Target: DUF4258 domain-containing protein, MQRVRVTRNARKHRVSKHRIVAAMRHCGVPVIQEDGSLYYQGRDTSGRLTEVVAVEADDGDLIITHAMPKEWKR
Starting design, a nanobody numbered sequentially along its chain: QVQLVESGGGLVQAGGSLRLSCAASGYIYSLKFMGWFRQAPGKEREGVAAMFFRTNLPLYADSVKGRFTISRDKGKNTVYLQMDSLKPEDTATYYCAAIGRDEKGKYKYQWGQGTQVTVSS

This is the structural model for those sequences.
């Protein structure tokens, strides 16, 4: 997996980088949104379903712009 | 207009192998990603394996890691999915997908018609 960088906004739901990466690895294949962002939905190391949005930076890094546990979306 | 042509599906016993291929006819502007999604009856379509075309980075769903391998031909918009150690739960219609930009700069999926994979126990 490419290097992951997490923005301040993406940390507002207090999902750690470790859990974000775990959810992305579990999902494996993101959905590409119309603006080119990558949408992931996968389980972290504790089994909690988590949604993650990333954008690909010019250097190939993934910039995480959103991360939230799914039970919060009911 | 781009068309995606899939081949290689079929019926196989558990533990067996199949190789899917998908070729894009025509030009895909700003091709970002090609890959495979699958859908079983009554389930949502899910990503299986894909490749970012800029980096040749392969991606896999956790459920297929170590069993499936995506690859591409250099200089062509063609991807292959080698499926080994097949399980009955891999049974689904497999769709090739390619993602590029439309005239408005928005990313849009182009889908193949699907090829059936059936894994008997």
């Amino acid at each position: 997996m490419q290097r992951v960088r997490v923005t301040r906004n993406a940390r507002k739901h207090r999902v750690s980088k470790h859990r974000i990466v775990a959810a992305m690895r579990h999902c494996g294949v993101p959905v590409i949104q119309e603006d080119g962002s990558l949408y992931y939905q996968g389980r972290d190391t504790s089994g909690r379903l988590t949604e993650v949005v990333a954008v690909e930076a010019d250097d190939g890094d993934l910039i995480i712009t959103h991360a939230m546990p799914k039970e919060w979306k009911r | 207009q781009v068309q995606l042509v899939e081949s290689g599906g079929g019926l196989v016993q558990a533990g067996g192998s199949l190789r899917l291929s998908c070729a894009a006819s025509g030009y895909i502007y700003s091709l970002k990603f090609m890959g495979w999604f699958r859908q079983a009856p009554g389930k949502e379509r899910e990503g299986v394996a894909a490749m970012f075309f800029r980096t040749n980075l392969p991606l896999y769903a956790d459920s297929v890691k170590g069993r499936f391998t995506i690859s591409r031909d250099k200089g062509k918009n063609t991807v292959y999915l080698q499926m080994d150690s097949l399980k009955p739960e891999d049974t689904a219609t497999y769709y090739c997908a390619a993602i590029g930009r439309d005239e408005k700069g928005k990313y849009k999926y182009q889908w193949g018609q699907g090829t059936q994979v059936t894994v008997s126990s």

Every structure and every outcome here is a computer prediction; none of it comes from a binding experiment.

## Design 1

Q: Tell me plainly whether p.Leu59Ile, p.Ile99Tyr, p.Gly105Asp and p.Tyr107His, made together, help or harm the binder's predicted binding.

A: They harm it, by a large predicted margin, so the starting design remains the working design. Before the change, Leu59 in CDR2 rests on the target's Pro30. In CDR3, Ile99 sits against Ile32, Gly105 lies near Glu34, and Tyr107 covers Ile32 to Gly36 (except Gln33) while sharing a backbone-to-backbone hydrogen bond with Glu34. The model finds no trustworthy placement for the variant, so its new contacts can't be read. One plausible factor is Asp105, which brings a negative charge towards the acidic Glu34, but the four mutations are not separated.

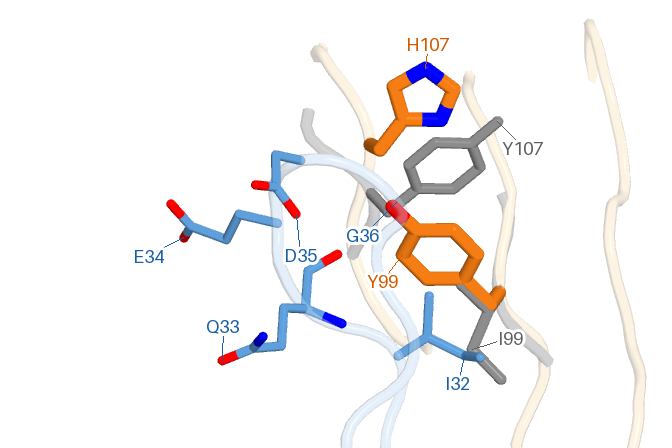
Close-up of p.Tyr107His and p.Ile99Tyr, old side chains gray, new ones orange and target residues Ile32, Gln33, Glu34, Asp35 and Gly36 blue, with the variant laid onto the earlier pose. These views use one predicted model apiece and draw its polar contacts as dashes; the description keeps to bonds found in a majority of the models.

## Design 2

Q: Relative to the working design, would p.Tyr107Gln be expected to raise or lower binding to the target?

A: Raise it, most likely; the prediction is plainly better, and Gln107 joins the working design. Tyr107, in CDR3, spreads over Ile32, Glu34, Asp35 and Gly36. Gln107 touches only Gly36, but its side chain also hydrogen-bonds to that residue's backbone. The binder shifts as a whole: Lys32 and Arg54 lose their salt bridges with Glu56, Lys32 now hydrogen-bonds to Glu56's backbone, and Phe33 reaches Leu38. A smaller, polar side chain probably suits the exposed backbone at Gly36 better than a bulky ring does.

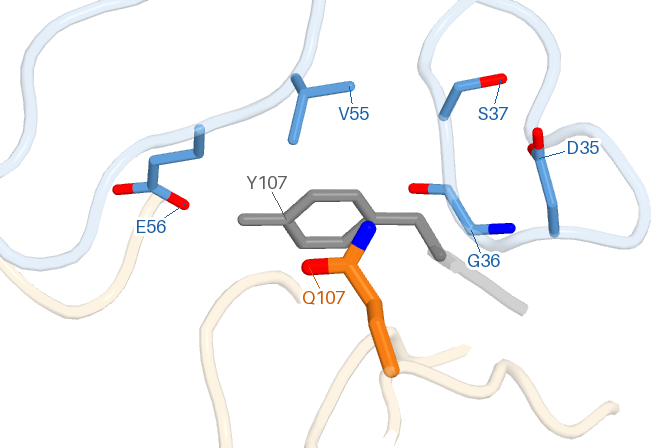
Close-up of p.Tyr107Gln with target residues Asp35, Gly36, Ser37, Val55 and Glu56, the old binder laid onto the new pose.

## Design 3

Q: Is it correct to say that the variant with p.Lys32Arg, p.Gly100Val and p.Lys108Ser outperforms the working design in predicted binding?

A: Correct; it is predicted to be plainly better, and all three mutations are carried forward. Lys32, in CDR1, hydrogen-bonds to the backbone of the target's Glu56. Arg32 instead forms a salt bridge with Glu56, and its side chain hydrogen-bonds to the backbone of Ala57 and Asp58. Nearby, Arg101 gains a hydrogen bond to Glu56's backbone, while Phe52 lets go of Glu56. In CDR3, Val100 has no steady target contact and Ser108 only grazes Asp35. Arginine's charge and extra hydrogen-bonding capacity plausibly suit this acidic stretch, though the gain belongs to the group.

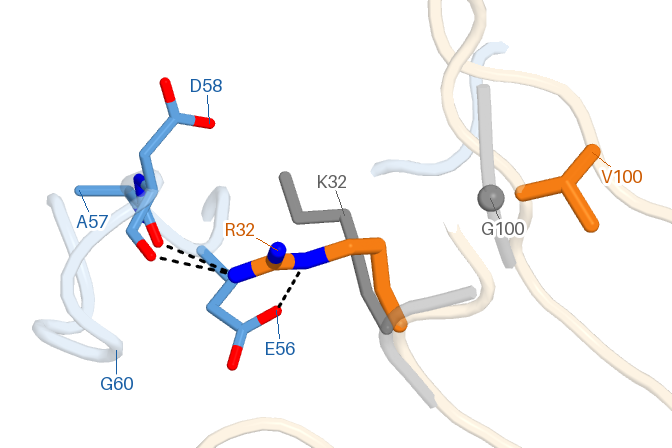
Close-up of p.Lys32Arg and p.Gly100Val with target residues Glu56, Ala57, Asp58 and Gly60.

## Design 4

Q: Would p.Arg32Met, p.Phe52Gln and p.Arg54His together tighten or loosen the predicted grip on the target?

A: Loosen it, and by a lot; the working design stays as it was. Arg32 holds Glu56, Ala57 and Asp58. In CDR2, Phe52 lies against Gln2, Leu38 and Leu62, and Arg54 covers Asp59 and Gly60. The variant has no reliable predicted placement, so what replaces these contacts is unknown. Polar Gln52 is probably a poor substitute for an aromatic ring facing two leucines, but the group doesn't prove it.

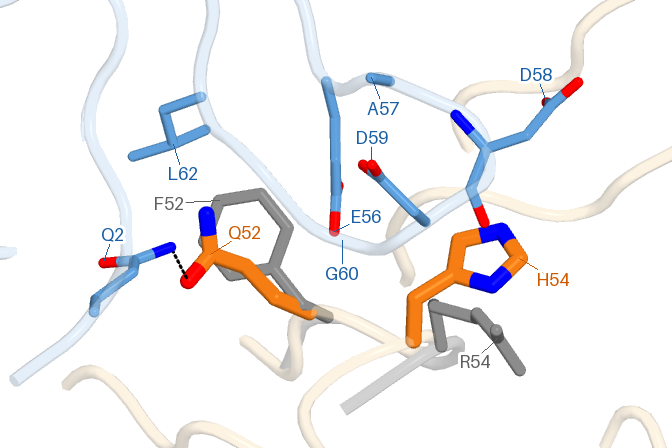
Close-up of p.Arg54His and p.Phe52Gln with target residues Gln2, Glu56, Ala57, Asp58, Asp59, Gly60 and Leu62.

## Design 5

Q: Tell me plainly whether p.Arg54Leu, p.Leu59Phe, p.Ile99Phe and p.Ser108Asp help or harm the binder's predicted binding.

A: They harm it, again by a large predicted margin, and none is kept. In the working design Arg54 covers Asp59 and Gly60, Leu59 lightly meets Gly28, Val29 and Pro30, Ile99 nestles against Ile32, Gly36 and Leu38, and Ser108 grazes Asp35. The variant's placement is too uncertain to read. Asp108 would bring a negative charge close to the target's own acidic Asp35, a likely source of repulsion, though any of the four could contribute.

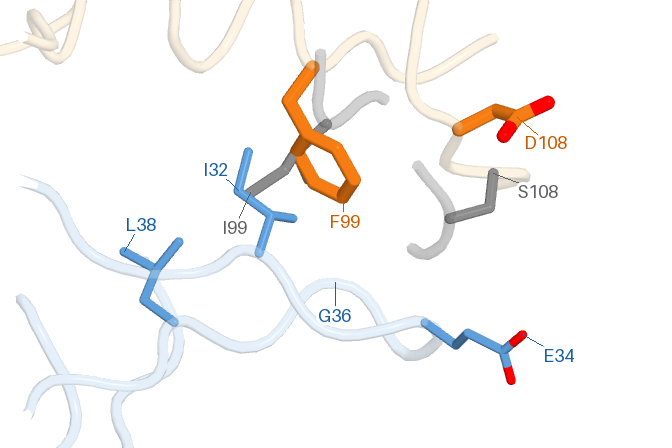
Close-up of p.Ile99Phe and p.Ser108Asp with target residues Ile32, Glu34, Gly36 and Leu38.

## Design 6

Q: Relative to the working design, would p.Leu57Asn be expected to raise or lower binding to the target?

A: Neither; it would likely leave binding about unchanged, and Leu57 is kept. In CDR2, Leu57 rests on the target's Met1 and Gln2. Asn57 gives up Met1 but stays on Gln2 and adds a hydrogen bond to it, while Phe52 regains contact with Glu56. The new polar contact probably offsets the lost nonpolar one.

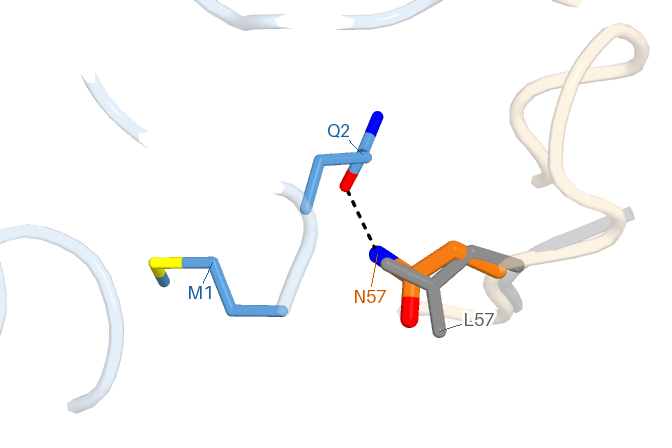
Close-up of p.Leu57Asn with target residues Met1 and Gln2.

## Design 7

Q: Is it correct to say that the variant with p.Phe52Asn, p.Arg101Val and p.Tyr109Thr outperforms the working design in predicted binding?

A: Incorrect; it is predicted to do far worse, and the working design stands. Asn52 trades Phe52's contacts with Gln2, Leu38 and Leu62 for a hydrogen bond to Glu56. Val101 loses Arg101's salt bridge with Asp58 and its hydrogen bond to Glu56's backbone. Thr109 still meets Ile32 and Glu34 and adds hydrogen bonds, including side-chain bonds to the backbone of Gln33 and Gly36. Meanwhile Arg32 moves its salt bridge from Glu56 to Asp58. Uncharged Val101 can't replace arginine's attraction to the acidic patch, which may matter here alongside the loss of Phe52.

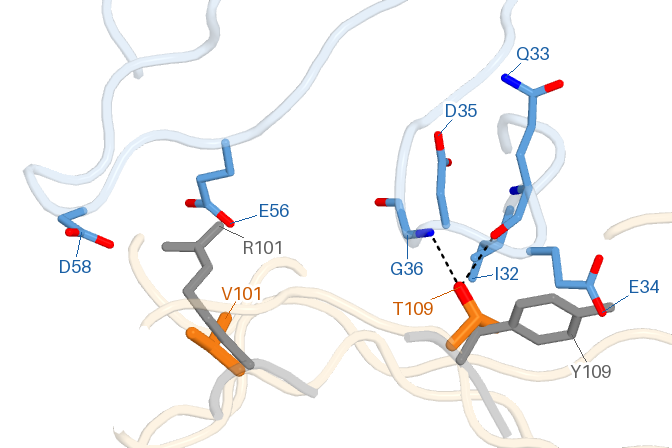
Close-up of p.Tyr109Thr and p.Arg101Val with target residues Ile32, Gln33, Glu34, Asp35, Gly36, Glu56 and Asp58.

## Design 8

Q: Would p.Phe33Gln, p.Leu57Met and p.Tyr109Leu together tighten or loosen the predicted grip on the target?

A: Neither, likely; the prediction is about level, and the working design is unchanged. In CDR1, Phe33 lies on Pro30, Ile32 and Leu38, whereas Gln33 makes only light contact with the last two. Met57 keeps both Met1 and Gln2. Leu109 keeps Ile32 and Glu34 but drops Gln33, and Ile99 loses Leu38. Met57 and Leu109 remain nonpolar, which may help the group hold level despite the weaker contact at 33.

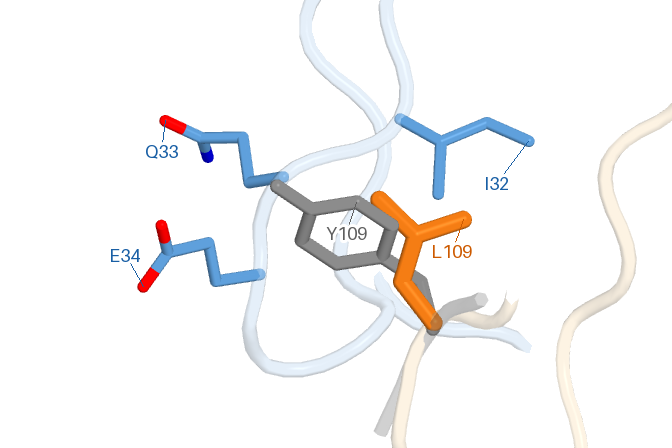
Close-up of p.Tyr109Leu with target residues Ile32, Gln33 and Glu34.

## Design 9

Q: Tell me plainly whether p.Phe33Leu, p.Leu57Ile, p.Ala97Lys and p.Ser108Gly help or harm the binder's predicted binding.

A: Neither, really; predicted binding is about the same, and none is carried forward. Leu33 keeps Ile32 but loses Phe33's contact with Pro30 and Leu38. Ile57 still covers Met1 and Gln2, Lys97 touches Ile32 as lightly as Ala97 does, and Gly108 gives up a faint contact with Asp35. The changes at 33 and 57 swap one nonpolar side chain for another, so a small overall effect is plausible.

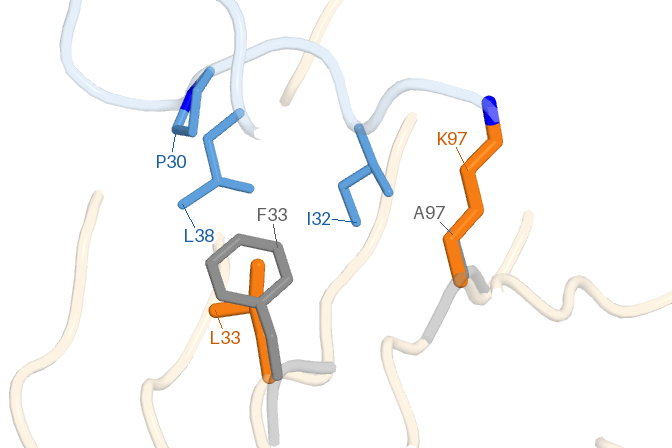
Close-up of p.Phe33Leu and p.Ala97Lys with target residues Pro30, Ile32 and Leu38.

## Design 10

Q: Relative to the working design, would p.Arg32Phe, p.Ala97Gln and p.Ser108Thr be expected to raise or lower binding to the target?

A: Lower it, most likely, and by a large margin; the working design is retained. Arg32 bridges to Glu56 and reaches Ala57 and Asp58, while Ala97 and Ser108 touch Ile32 and Asp35 only lightly. Phe32 cannot form that salt bridge, but the variant has no dependable placement, so the contacts don't show which mutation is responsible.

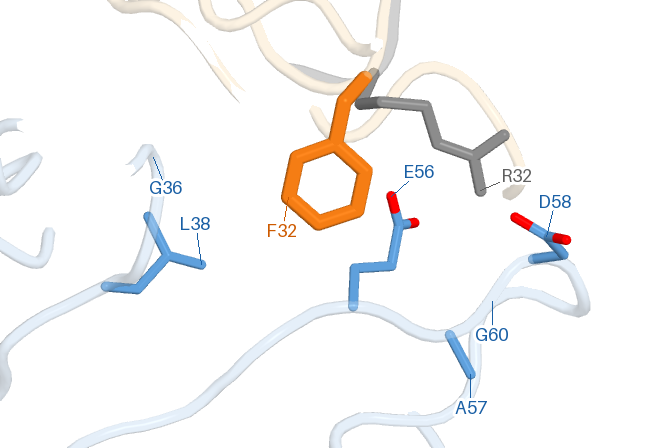
Close-up of p.Arg32Phe with target residues Gly36, Leu38, Glu56, Ala57, Asp58 and Gly60, the variant laid onto the earlier pose.

## Design 11

Q: Is it correct to say that the variant with p.Arg32Asn, p.Leu57Thr and p.Arg101Tyr outperforms the working design in predicted binding?

A: Incorrect; it is predicted to fall far behind, and the working design is unchanged. Asn32 has only a faint touch on Glu56 in place of Arg32's salt bridge and hydrogen bonds. Tyr101 keeps the hydrogen bond to Glu56's backbone but loses the salt bridge with Asp58. Thr57 retains Gln2 without Met1, and Gln107 loses its hydrogen bond to Gly36. Removing two positive charges beside Glu56 and Asp58 at once probably weakens the hold.

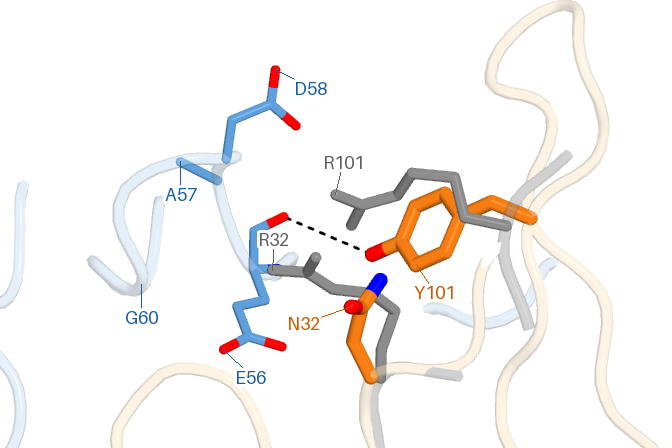
Close-up of p.Arg32Asn and p.Arg101Tyr with target residues Glu56, Ala57, Asp58 and Gly60.

## Design 12

Q: Would p.Phe52Asp, p.Arg54Phe and p.Thr55Phe together tighten or loosen the predicted grip on the target?

A: Loosen it, by a large predicted margin; nothing is carried forward. Asp52 hydrogen-bonds to Tyr40 but abandons Gln2, Leu38 and Leu62. The binder shifts, putting Phe54 on Gln2, Val4 and Leu62, and Phe55 on Val21, Met24, Arg25 and Leu62. Arg32 loses its salt bridge with Glu56. A charged Asp52 is likely a poor match for the leucines Phe52 covers, and the new aromatic contacts don't make up the difference.

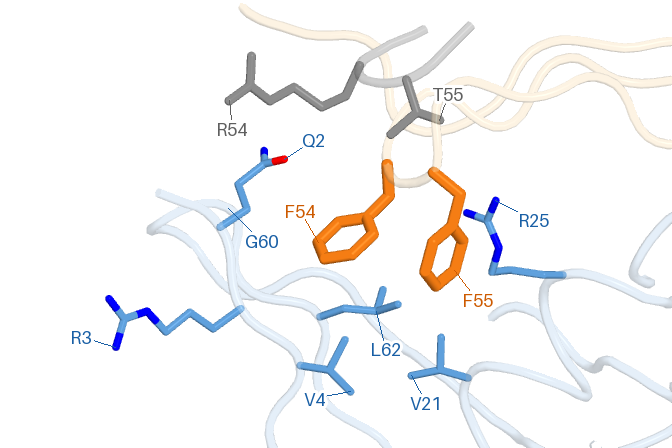
Close-up of p.Arg54Phe and p.Thr55Phe with target residues Gln2, Arg3, Val4, Val21, Arg25, Gly60 and Leu62, the old binder laid onto the new pose.

## Design 13

Q: Tell me plainly whether p.Arg32Met, p.Arg54Val, p.Ile99Val and p.Tyr109Leu help or harm the binder's predicted binding.

A: They help; the prediction is plainly better, and all four enter the working design. Met32 gives up Arg32's salt bridge and hydrogen bonds but still lies against Glu56. Val54 keeps Asp59 and Gly60 and adds Glu56, which Phe52 also reaches. Val99 retains Ile32 and Gly36 without Leu38, and Leu109 retains Ile32 and Glu34 without Gln33. Compact nonpolar side chains may fit this surface closely enough to repay the lost charge pairing, with Arg101 still there to meet Asp58. The credit is shared.

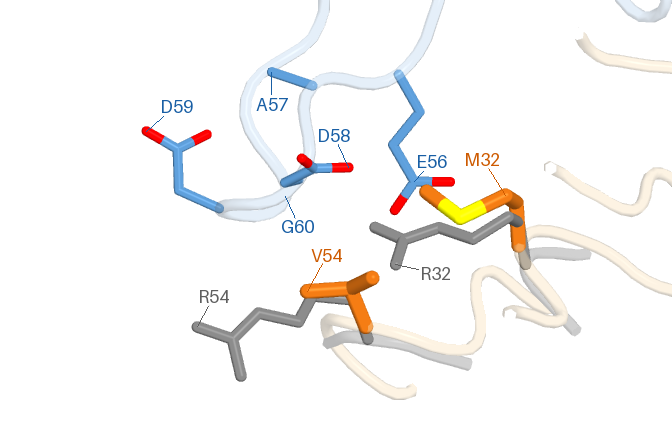
Close-up of p.Arg54Val and p.Arg32Met with target residues Glu56, Ala57, Asp58, Asp59 and Gly60.

## Design 14

Q: Relative to the working design, would p.Phe33Asp, p.Leu59Tyr, p.Arg101Ser and p.Gln107Asn be expected to raise or lower binding to the target?

A: Lower it, most likely, and by a lot; the working design stays put. The variant is modelled in a different place on the target. Asp33 pairs with Lys70 and meets Trp72, but sits near the like-charged Glu51. Tyr59 lies on Trp72, Lys73 and Arg74, while Ser101 and Asn107 hydrogen-bond to His13. The original contacts with Pro30, Gly36, Glu56 and Asp58 are gone. Charged Asp33 is a likely misfit for the nonpolar site Phe33 occupies, though the group doesn't isolate it.

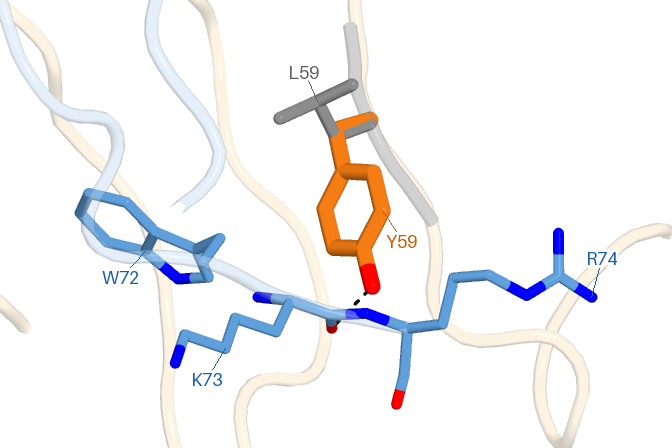
Close-up of p.Leu59Tyr with target residues Trp72, Lys73 and Arg74, the old binder laid onto the new pose.

## Design 15

Q: Is it correct to say that the variant with p.Ala50Phe, p.Phe52Tyr, p.Leu57Val and p.Leu109Phe outperforms the working design in predicted binding?

A: Incorrect; it is predicted to be far worse, and the working design is kept. Yet Phe50 gains Val29 and Ile32, Tyr52 keeps all of Phe52's contacts and adds a hydrogen bond to Tyr40, and Val57 stays on Gln2. The visible losses are small: Phe109 drops Glu34, and framework Phe37 drops Val29. These contacts don't explain so large a fall; crowding from the much bulkier Phe50 is only a possibility.

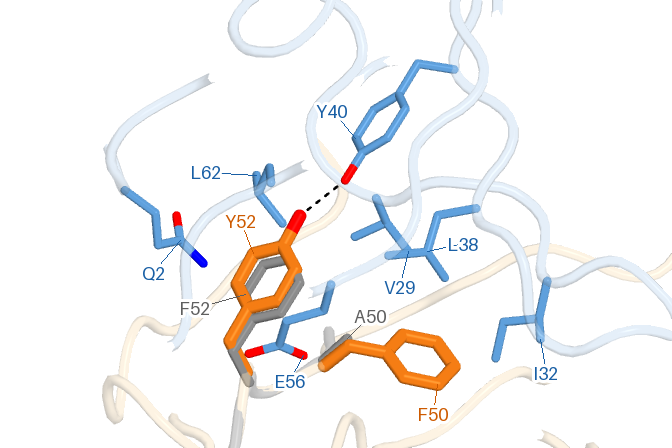
Close-up of p.Phe52Tyr and p.Ala50Phe with target residues Gln2, Val29, Ile32, Leu38, Tyr40, Glu56 and Leu62.

## Design 16

Q: Would p.Val54Thr tighten or loosen the predicted grip on the target?

A: Neither, likely; predicted binding is about the same, and Val54 stays. Thr54 hydrogen-bonds to Glu56 and still covers Gly60, but loses Asp59, and neighbouring Thr55 loses Gln2. The added polar contact probably balances what is lost.

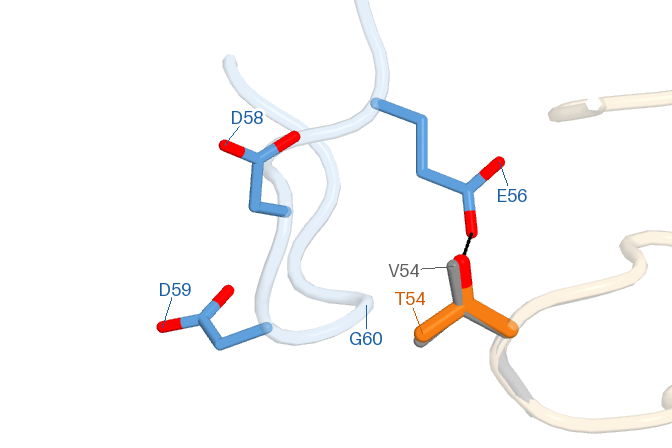
Close-up of p.Val54Thr with target residues Glu56, Asp58, Asp59 and Gly60.

## The best design

The overall best is the working design as it stands after Design 13, predicted to be far better than the start: QVQLVESGGGLVQAGGSLRLSCAASGYIYSLMFMGWFRQAPGKEREGVAAMFFVTNLPLYADSVKGRFTISRDKGKNTVYLQMDSLKPEDTATYYCAAVVRDEKGKQSLQWGQGTQVTVSS

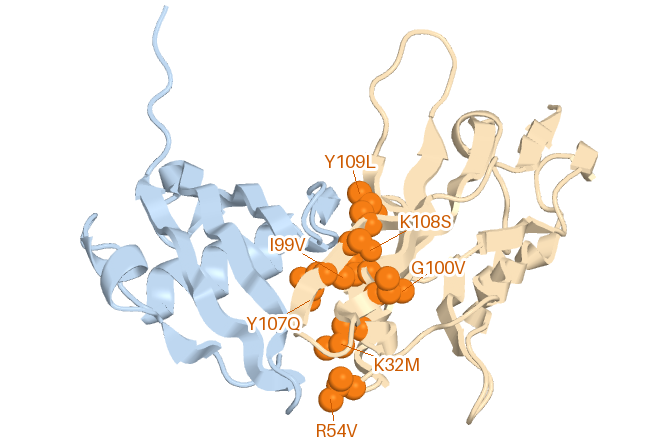
The whole final complex, target pale blue and binder pale orange, with side chains that differ from the start as orange spheres.

## What this target wants

Q: Which binder positions carry the interface, what does each need, and what should be avoided?

A: The predictions favor Phe52 against Gln2, Leu38 and Leu62; every replacement tried there falls in a far worse group, though never alone. They likewise favor Arg101 beside Glu56 and Asp58, with the same caveat. Gln107 has the clearest support, since it improves on tyrosine by itself at Gly36.

Compact nonpolar residues look suitable at 99 and 109, facing Ile32; aromatic replacements for Ile99 and Leu109 appear only in failing groups. Leu59 is best left alone on present evidence. Position 32 accepts arginine or methionine in improving groups, so a charge there isn't essential. Position 54 takes valine or threonine about equally, and 57 is tolerant, with asparagine tested alone. Position 33 tolerates leucine or glutamine within level groups, but aspartate appears in a far worse one.

The predictions advise caution with new acidic residues near Glu34 and Asp35, and with losing Phe52 or Arg101. Where mutations came together, these remain leads rather than proven causes.